Side-chain choices in a nanobody against a DUF2653 protein

The target is a DUF2653 domain-containing protein. The site modelled here lies mostly on its β-strands, where hydrophobic side chains sit among acidic and polar ones.

Target sequence: METIKISEQELINALCIYIAEKRQVGPEEVLVELMYDDDYGFSAEVEVNGRQQILIQANLIEALRLLLDREYNVNPFAARLQLELDDEEGIYALAKFNNSDD

Starting nanobody (VHH) sequence: EVQVVESGGGLVQPGGSLRLSCAASGFSLSTKKYLLGWYRQAPGNQHERVAIIFGSDNTLYPDSVKGRFTISRDNAKNTGYLQMNSLKSEDTAVYYCAAIPFYGEDGSYWGQGTQVTVSS

Here is the predicted structure of the unmutated complex.
Amino acid sequence: METIKISEQELINALCIYIAEKRQVGPEEVLVELMYDDDYGFSAEVEVNGRQQILIQANLIEALRLLLDREYNVNPFAARLQLELDDEEGIYALAKFNNSDD
Amino acid sequence: EVQVVESGGGLVQPGGSLRLSCAASGFSLSTKKYLLGWYRQAPGNQHERVAIIFGSDNTLYPDSVKGRFTISRDNAKNTGYLQMNSLKSEDTAVYYCAAIPFYGEDGSYWGQGTQVTVSS
């Protein structure tokens, strides 16, 4: 099984790009704070021009698939994506690929 | 219509305490559809998140207020609170509460703000 690790900063950058495209702004105009709650799961608070919005886990996964497609040039739907929380690494993601010959 | 209204701001000496209130209407604070947040903005600064409470009662604070500020809610009164202790001059700001939709693409609903001034 091949695994790509997507660091907290790379995840934040991916969310900035994802939101920037949806809102037609530059990625540098987007502020992102990742969050975790046992009941709500992984999420992010994003802010553009003073307007704040919550991204839920499904939105985070969507942004990660965009990252995989554009920056890693892999089939983003061939990956099993997992969000993780670690005291030292923060909130990061793993993209796990099945090495079977399909 | 979703609305929130802040109250409880005022003038206080350093080391003092204040409790801000956030009266919610048009939705229930007991629902999991909204988070409640407190934000502040001082002149010349960007706004800053100072507290969020999830429907699970989990709370988040930045290091600048952690241990001094406590967010809570009373679902029976449909009111949120920010208890601010050990106040410093750096806490002087306009404080806003916000009802933050967790799901969907709607933006947050902000109050008009309440002034907190910490001055000797």

Every structure here is predicted, and every effect on binding is a computational judgment rather than a measurement. Residues are numbered sequentially along each chain, without an antibody numbering scheme, and belong to the binder unless marked as the target's.

In the starting model, CDR1 rests against target Y40, CDR2 covers target M35, D37 and Y40, and CDR3 reaches target I54 and I56. Framework Y39 and R49 make polar contacts with target E45. Each design below is made from, and compared with, the best one so far, called the incumbent.

Computationally, the design carrying Y103→D binds far more favorably than the start. This CDR3 tyrosine lies against target I56, which the aspartate only grazes. Next door, G104 gains a main-chain hydrogen bond with target I54, although K32 loses a hydrogen bond to target Y40. The smaller, polar residue may let the loop settle along the target strand. This design becomes the incumbent.

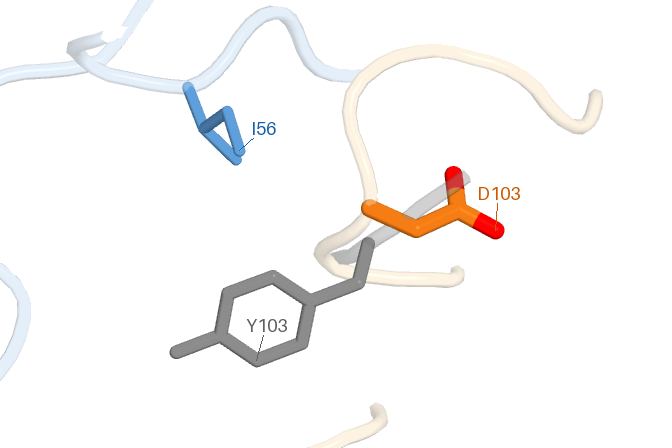
Y103→D beside target I56, with the old side chain in gray, the new one in orange and the target in blue. Only one of the repeated predictions is pictured each time, with dashes for its possible hydrogen bonds; some don't hold up in repeat predictions, and the text doesn't count them.

With I100→K, the binder is predicted to bind less readily. Either side chain at this CDR3 position touches target I54. D106 gains salt bridges to target R23 and R51, but Y39 and the S108 backbone lose hydrogen bonds to target Q52. The lysine finds no acidic partner in this model, and an unpaired charge beside a hydrophobic group is probably costly. The edit is set aside.

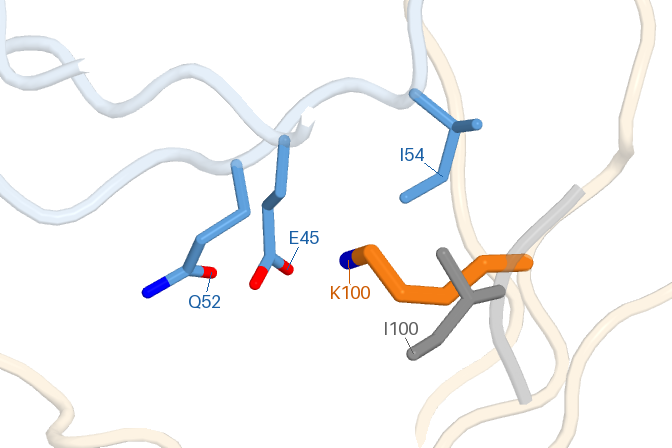
I100→K with target E45, Q52 and I54.

The prediction is that K32→M with D106→L greatly weakens binding. In CDR1, methionine keeps the lysine's contact with target Y40. In CDR3, an aspartate that skims target Q53 becomes a leucine resting on target R23. The same hydrogen bonds to target Q52 disappear again. This design alone cannot divide the blame, and neither edit is kept.

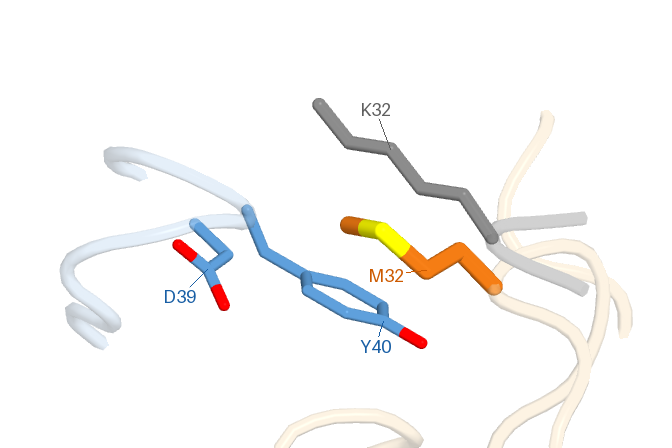
K32→M with target D39 and Y40.

For L60→Y with G107→L, the model expects binding to rise. In CDR2, tyrosine preserves the contact with target M35 and adds a hydrogen bond to the backbone of target Y36, which a leucine side chain cannot make. In CDR3, the new leucine lies against target R51, which glycine hardly reaches. I52 also gains contact with target M35 and E45. Either edit could be responsible, and both pass into the new incumbent.

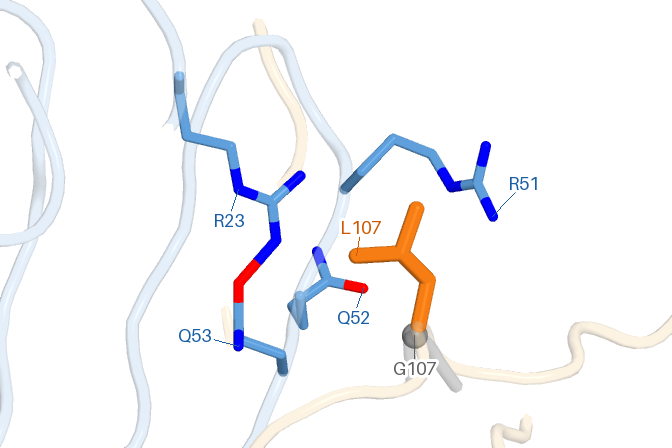
G107→L with target R23, R51, Q52 and Q53.

Assessed in the model, the D103→F design binds far less strongly than the incumbent. The aspartate makes little contact, whereas phenylalanine meets target I19, K22, Q53, L55 and N59. Meanwhile, I52 leaves target M35 and E45, and K32 loses its hydrogen bond to the backbone of target D39. Accommodating the ring seems to disturb the rest of the interface. Aspartate has now outranked both aromatic residues, and it stays.

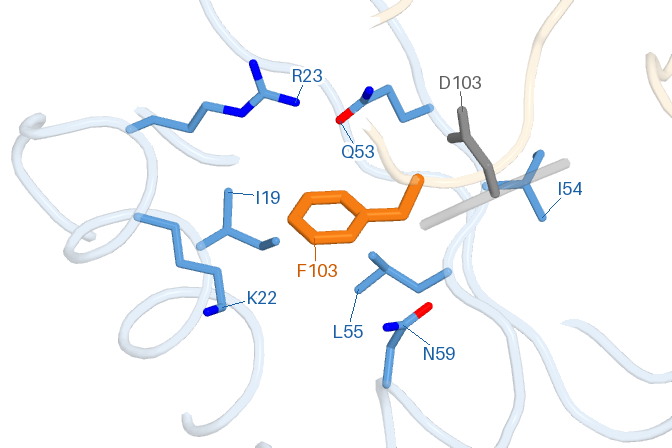
D103→F, with the old binder laid onto the new pose, among target I19, K22, Q53, L55 and N59.

The L35→Y edit sharply reduces predicted affinity. This CDR1 leucine fits against target Y40 and I54, and the longer, rigid tyrosine may crowd them. The variant cannot be placed reliably on the target, so that explanation is tentative. L35 remains.

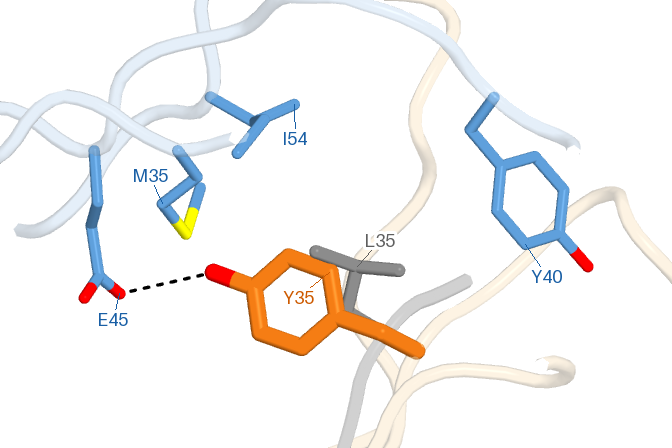
L35→Y with target M35, Y40, E45 and I54.

By computation, the design carrying F102→L and L107→D binds far less favorably than the incumbent. In CDR3, F102 spans target Y40, S43, I54 and I56, while L107 leans on target R51. Aspartate might in principle pair with that arginine, but no dependable pose emerges to show this or to separate the edits. Both are dropped.

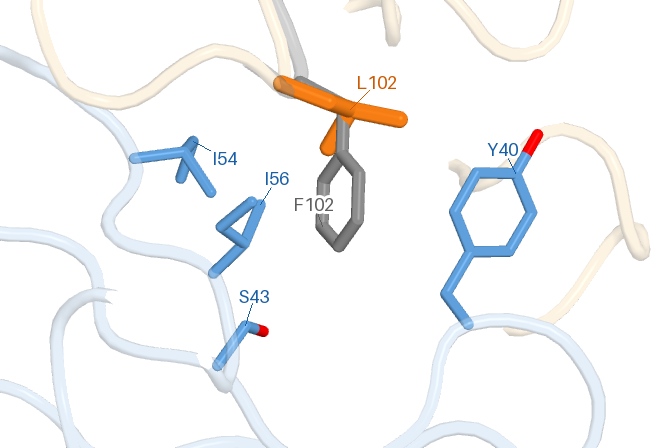
F102→L with target Y40, S43, I54 and I56.

Given K32→R and S108→D, the binder is expected to bind much less readily. In the incumbent, K32 bonds to the backbone of target D39, and S108 in CDR3 holds target Q52 through both main chain and side chain. Arginine keeps the charge but changes the shape, while aspartate adds a charge. The resulting complex is too uncertain to say which matters, and the incumbent stands.

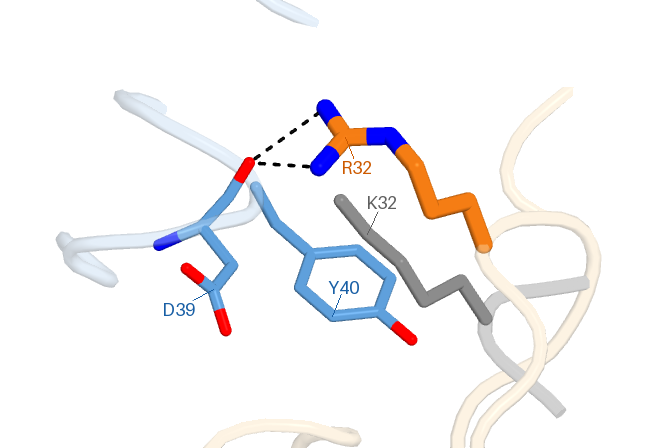
K32→R with target D39 and Y40.

The calculation suggests that S56→T greatly weakens binding. This CDR2 serine hydrogen-bonds to target D37. Threonine also has a hydroxyl, yet the design has no trustworthy placement. There may be too little room for its extra methyl group, and serine is retained.

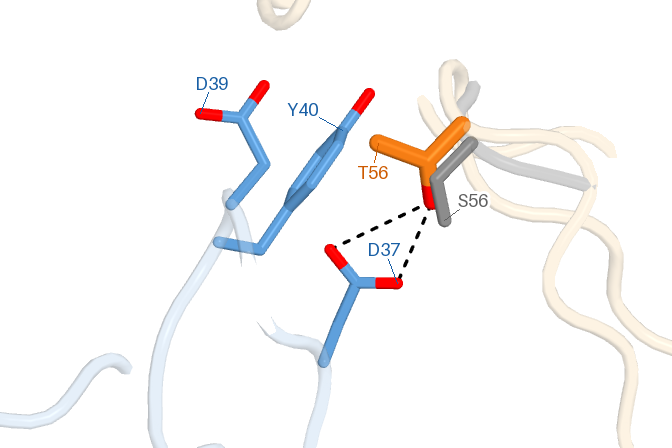
S56→T with target D37, D39 and Y40.

For K32→M alone, the model expects binding to fall steeply. Methionine touches target D39 and Y40 but lacks the amino group that bonds to the target D39 backbone. It also removes a positive charge from an acidic neighborhood. Packing alone appears insufficient here, so K32 stays.

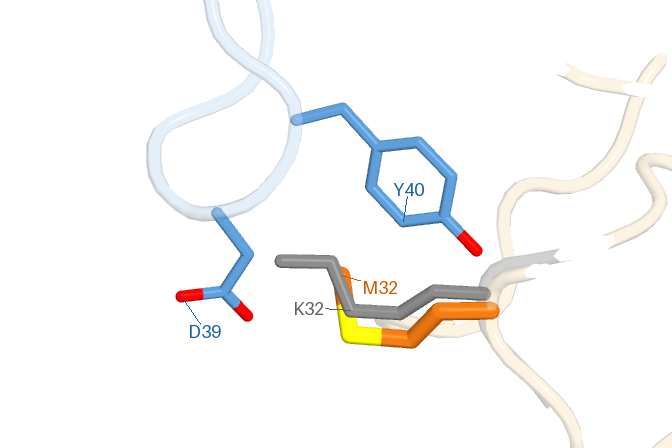
K32→M as a single edit, with target D39 and Y40.

When G55→D and F102→I are assessed together, the design is predicted to bind far less strongly. In the incumbent, the backbone of G55 in CDR2 hydrogen-bonds to target Y40, which the F102 ring also touches. The edits put an acid near an acidic stretch and replace the ring with a smaller, branched group. Either could be harmful, and the model finds no convincing arrangement. Neither is kept.

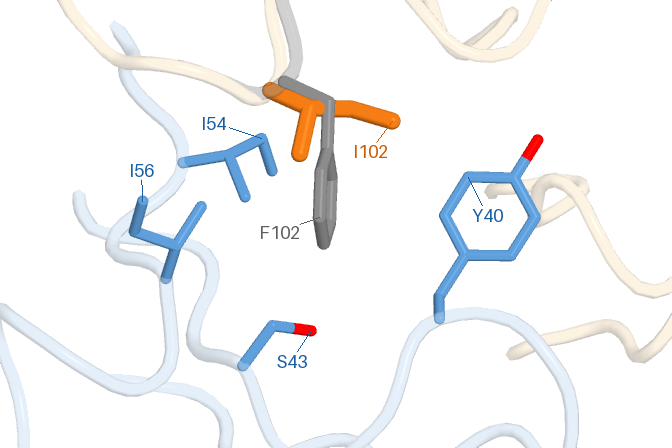
F102→I, with the variant laid onto the earlier design's pose, beside target Y40, S43, I54 and I56.

The F54→L edit greatly lowers computed affinity. This CDR2 phenylalanine lies across target M35, D37 and Y40. Leucine is also hydrophobic but may replace the broad, flat ring poorly, though its own contacts cannot be assigned with confidence. The incumbent is unchanged.

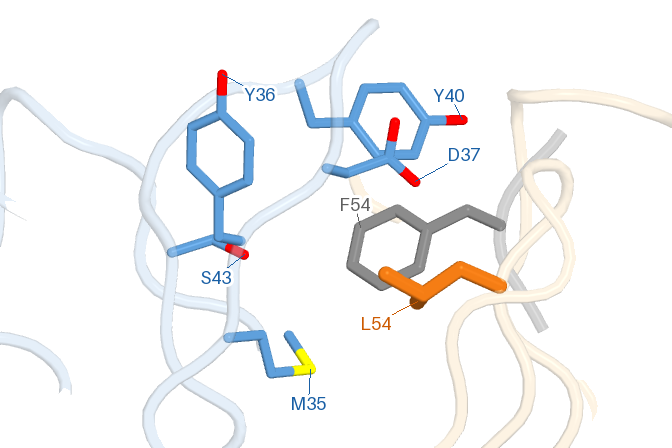
F54→L with target M35, Y36, D37, Y40 and S43.

Computationally, the design carrying Y60→N binds less favorably than the incumbent. The short asparagine scarcely reaches target M35 and loses the hydrogen bond to target Y36. A polar group evidently needs enough reach to be useful here, and tyrosine is kept.

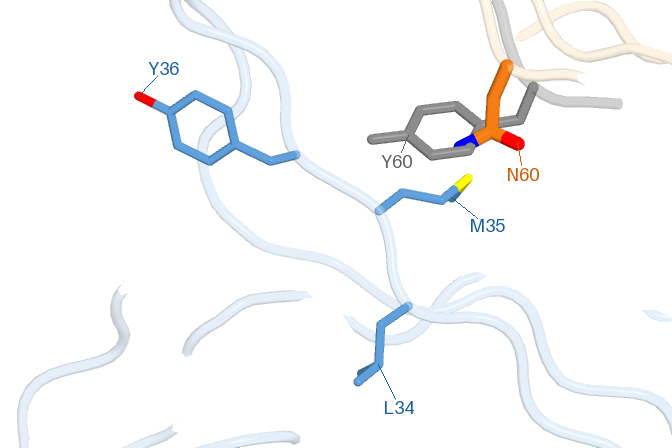
Y60→N with target L34, M35 and Y36.

With G55→L, the modelled binder engages the target far less readily. Leucine presses against target Y40, but the backbone hydrogen bond to that residue is gone. Glycine can adopt backbone angles that strain other residues, and the bond may depend on that freedom. G55 stays.

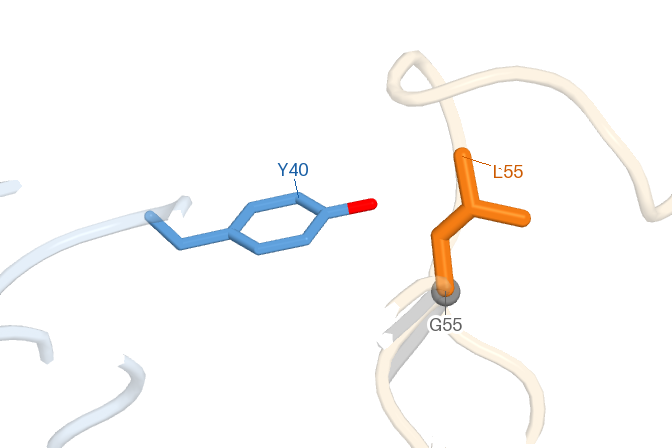
G55→L with target Y40.

The prediction is that F102→V weakens binding severely. Valine is probably too small to stretch from target Y40 to target I56 as the ring does, although the variant's pose is unresolved. Unlike the earlier paired edits, this design isolates position 102 and supports keeping phenylalanine.

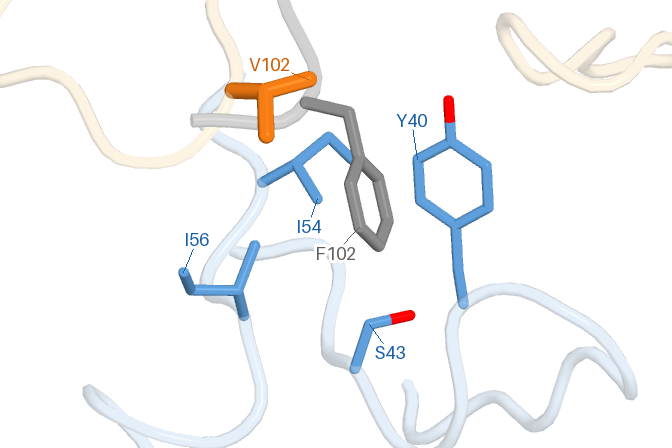
F102→V with target Y40, S43, I54 and I56.

For S56→H, the model expects a large fall in binding. It offers no reliable picture of what replaces the serine's hydrogen bond to target D37. Histidine and threonine can both donate such a bond, so their shared result suggests a limit on size. The edit is discarded.

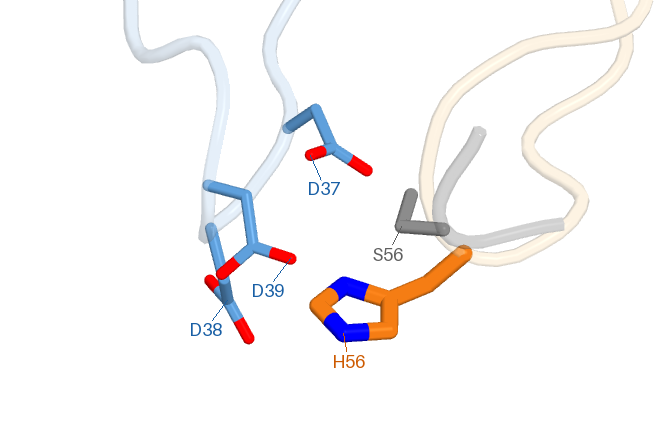
S56→H with target D37, D38 and D39.

Assessed computationally, the design with Y60→H and S108→D binds far less strongly than the incumbent. Histidine only brushes target M35 and Y36. Aspartate keeps the main-chain pairing with target Q52 and gains a salt bridge to target R51, but framework W110 loses its hydrogen bond to target Q52. The losses apparently outweigh the new ion pair, though neither edit is isolated. Both are set aside.

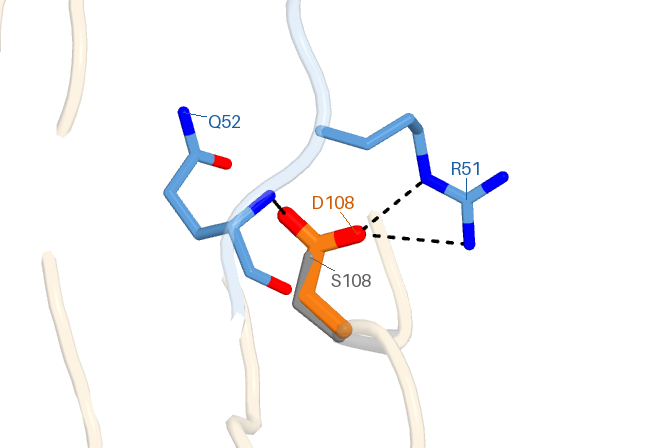
S108→D with target R51 and Q52.

The I100→K edit, made on the present incumbent, enhances predicted affinity. Isoleucine touches target Q53 and I54; lysine keeps the latter contact and now forms a salt bridge with target E45, while S108 gives up its side-chain bond to target Q52. The earlier I100→K design lacks Y60 and L107, so these residues may seat the binder in a way that lets the charge find a partner. This design becomes the incumbent.

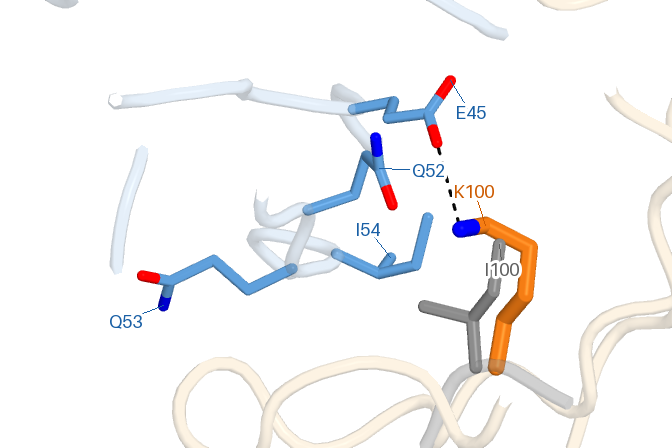
I100→K with target E45, Q52, Q53 and I54.

In the computed comparison, the design carrying F54→L and N58→Y binds less favorably. Leucine still touches target M35, D37 and Y40. Nearby in CDR2, tyrosine trades the asparagine's hydrogen bond to the target Y36 backbone for packing against target Y36 and D37, and G55 loses its bond to target Y40. The decline is milder than for F54→L alone, but either Y58 or K100 could account for that. Neither new edit is kept.

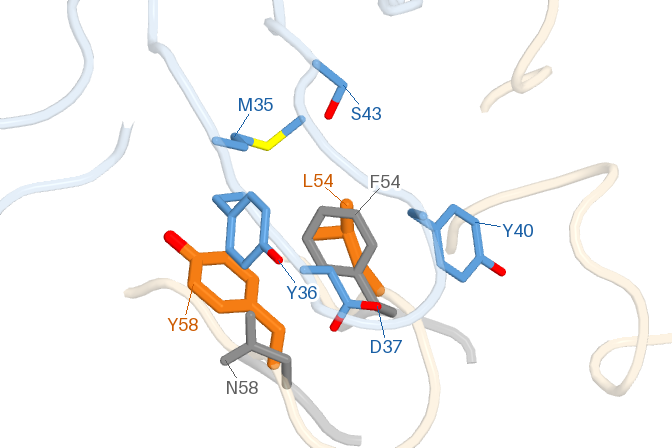
F54→L and N58→Y with target M35, Y36, D37, Y40 and S43.

The best design overall carries L60→Y, I100→K, Y103→D and G107→L. Its interface is modelled with confidence, and it is predicted to bind far better than the start.

Final sequence: EVQVVESGGGLVQPGGSLRLSCAASGFSLSTKKYLLGWYRQAPGNQHERVAIIFGSDNTYYPDSVKGRFTISRDNAKNTGYLQMNSLKSEDTAVYYCAAKPFDGEDLSYWGQGTQVTVSS

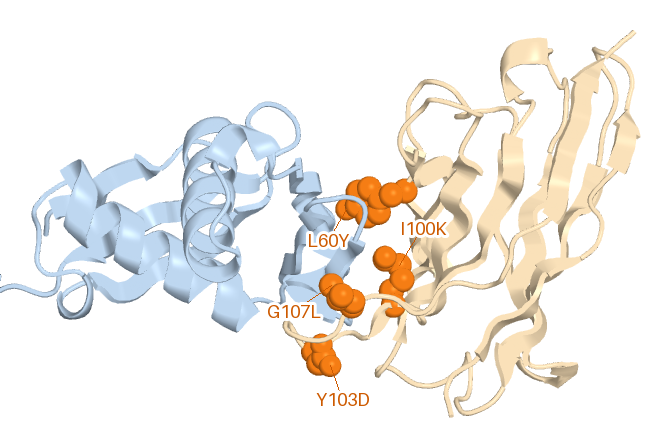
The whole final complex, with the target in pale blue, the binder in pale orange and the side chains that differ from the start as orange spheres.

The predictions favor a binder that fits closely around target Y40. That means aromatic rings at F54 and F102, leucine at 35, glycine at 55, a small serine at 56 for target D37, and lysine at 32 for the backbone of target D39. At 60 they favor tyrosine, which both covers target M35 and reaches the backbone of target Y36.

Along CDR3, they favor aspartate over an aromatic residue at 103, with the G104 and S108 backbones paired to target I54 and Q52. Leucine at 107 suits target R51, though its separate contribution is unknown. Lysine at 100 is favored where it can pair with target E45, which framework Y39 and R49 also engage. The changes to avoid are shrinking the rings at 54, 60 and 102, enlarging 35, 55 or 56, removing the charge at 32, and adding contacts at the expense of existing hydrogen bonds.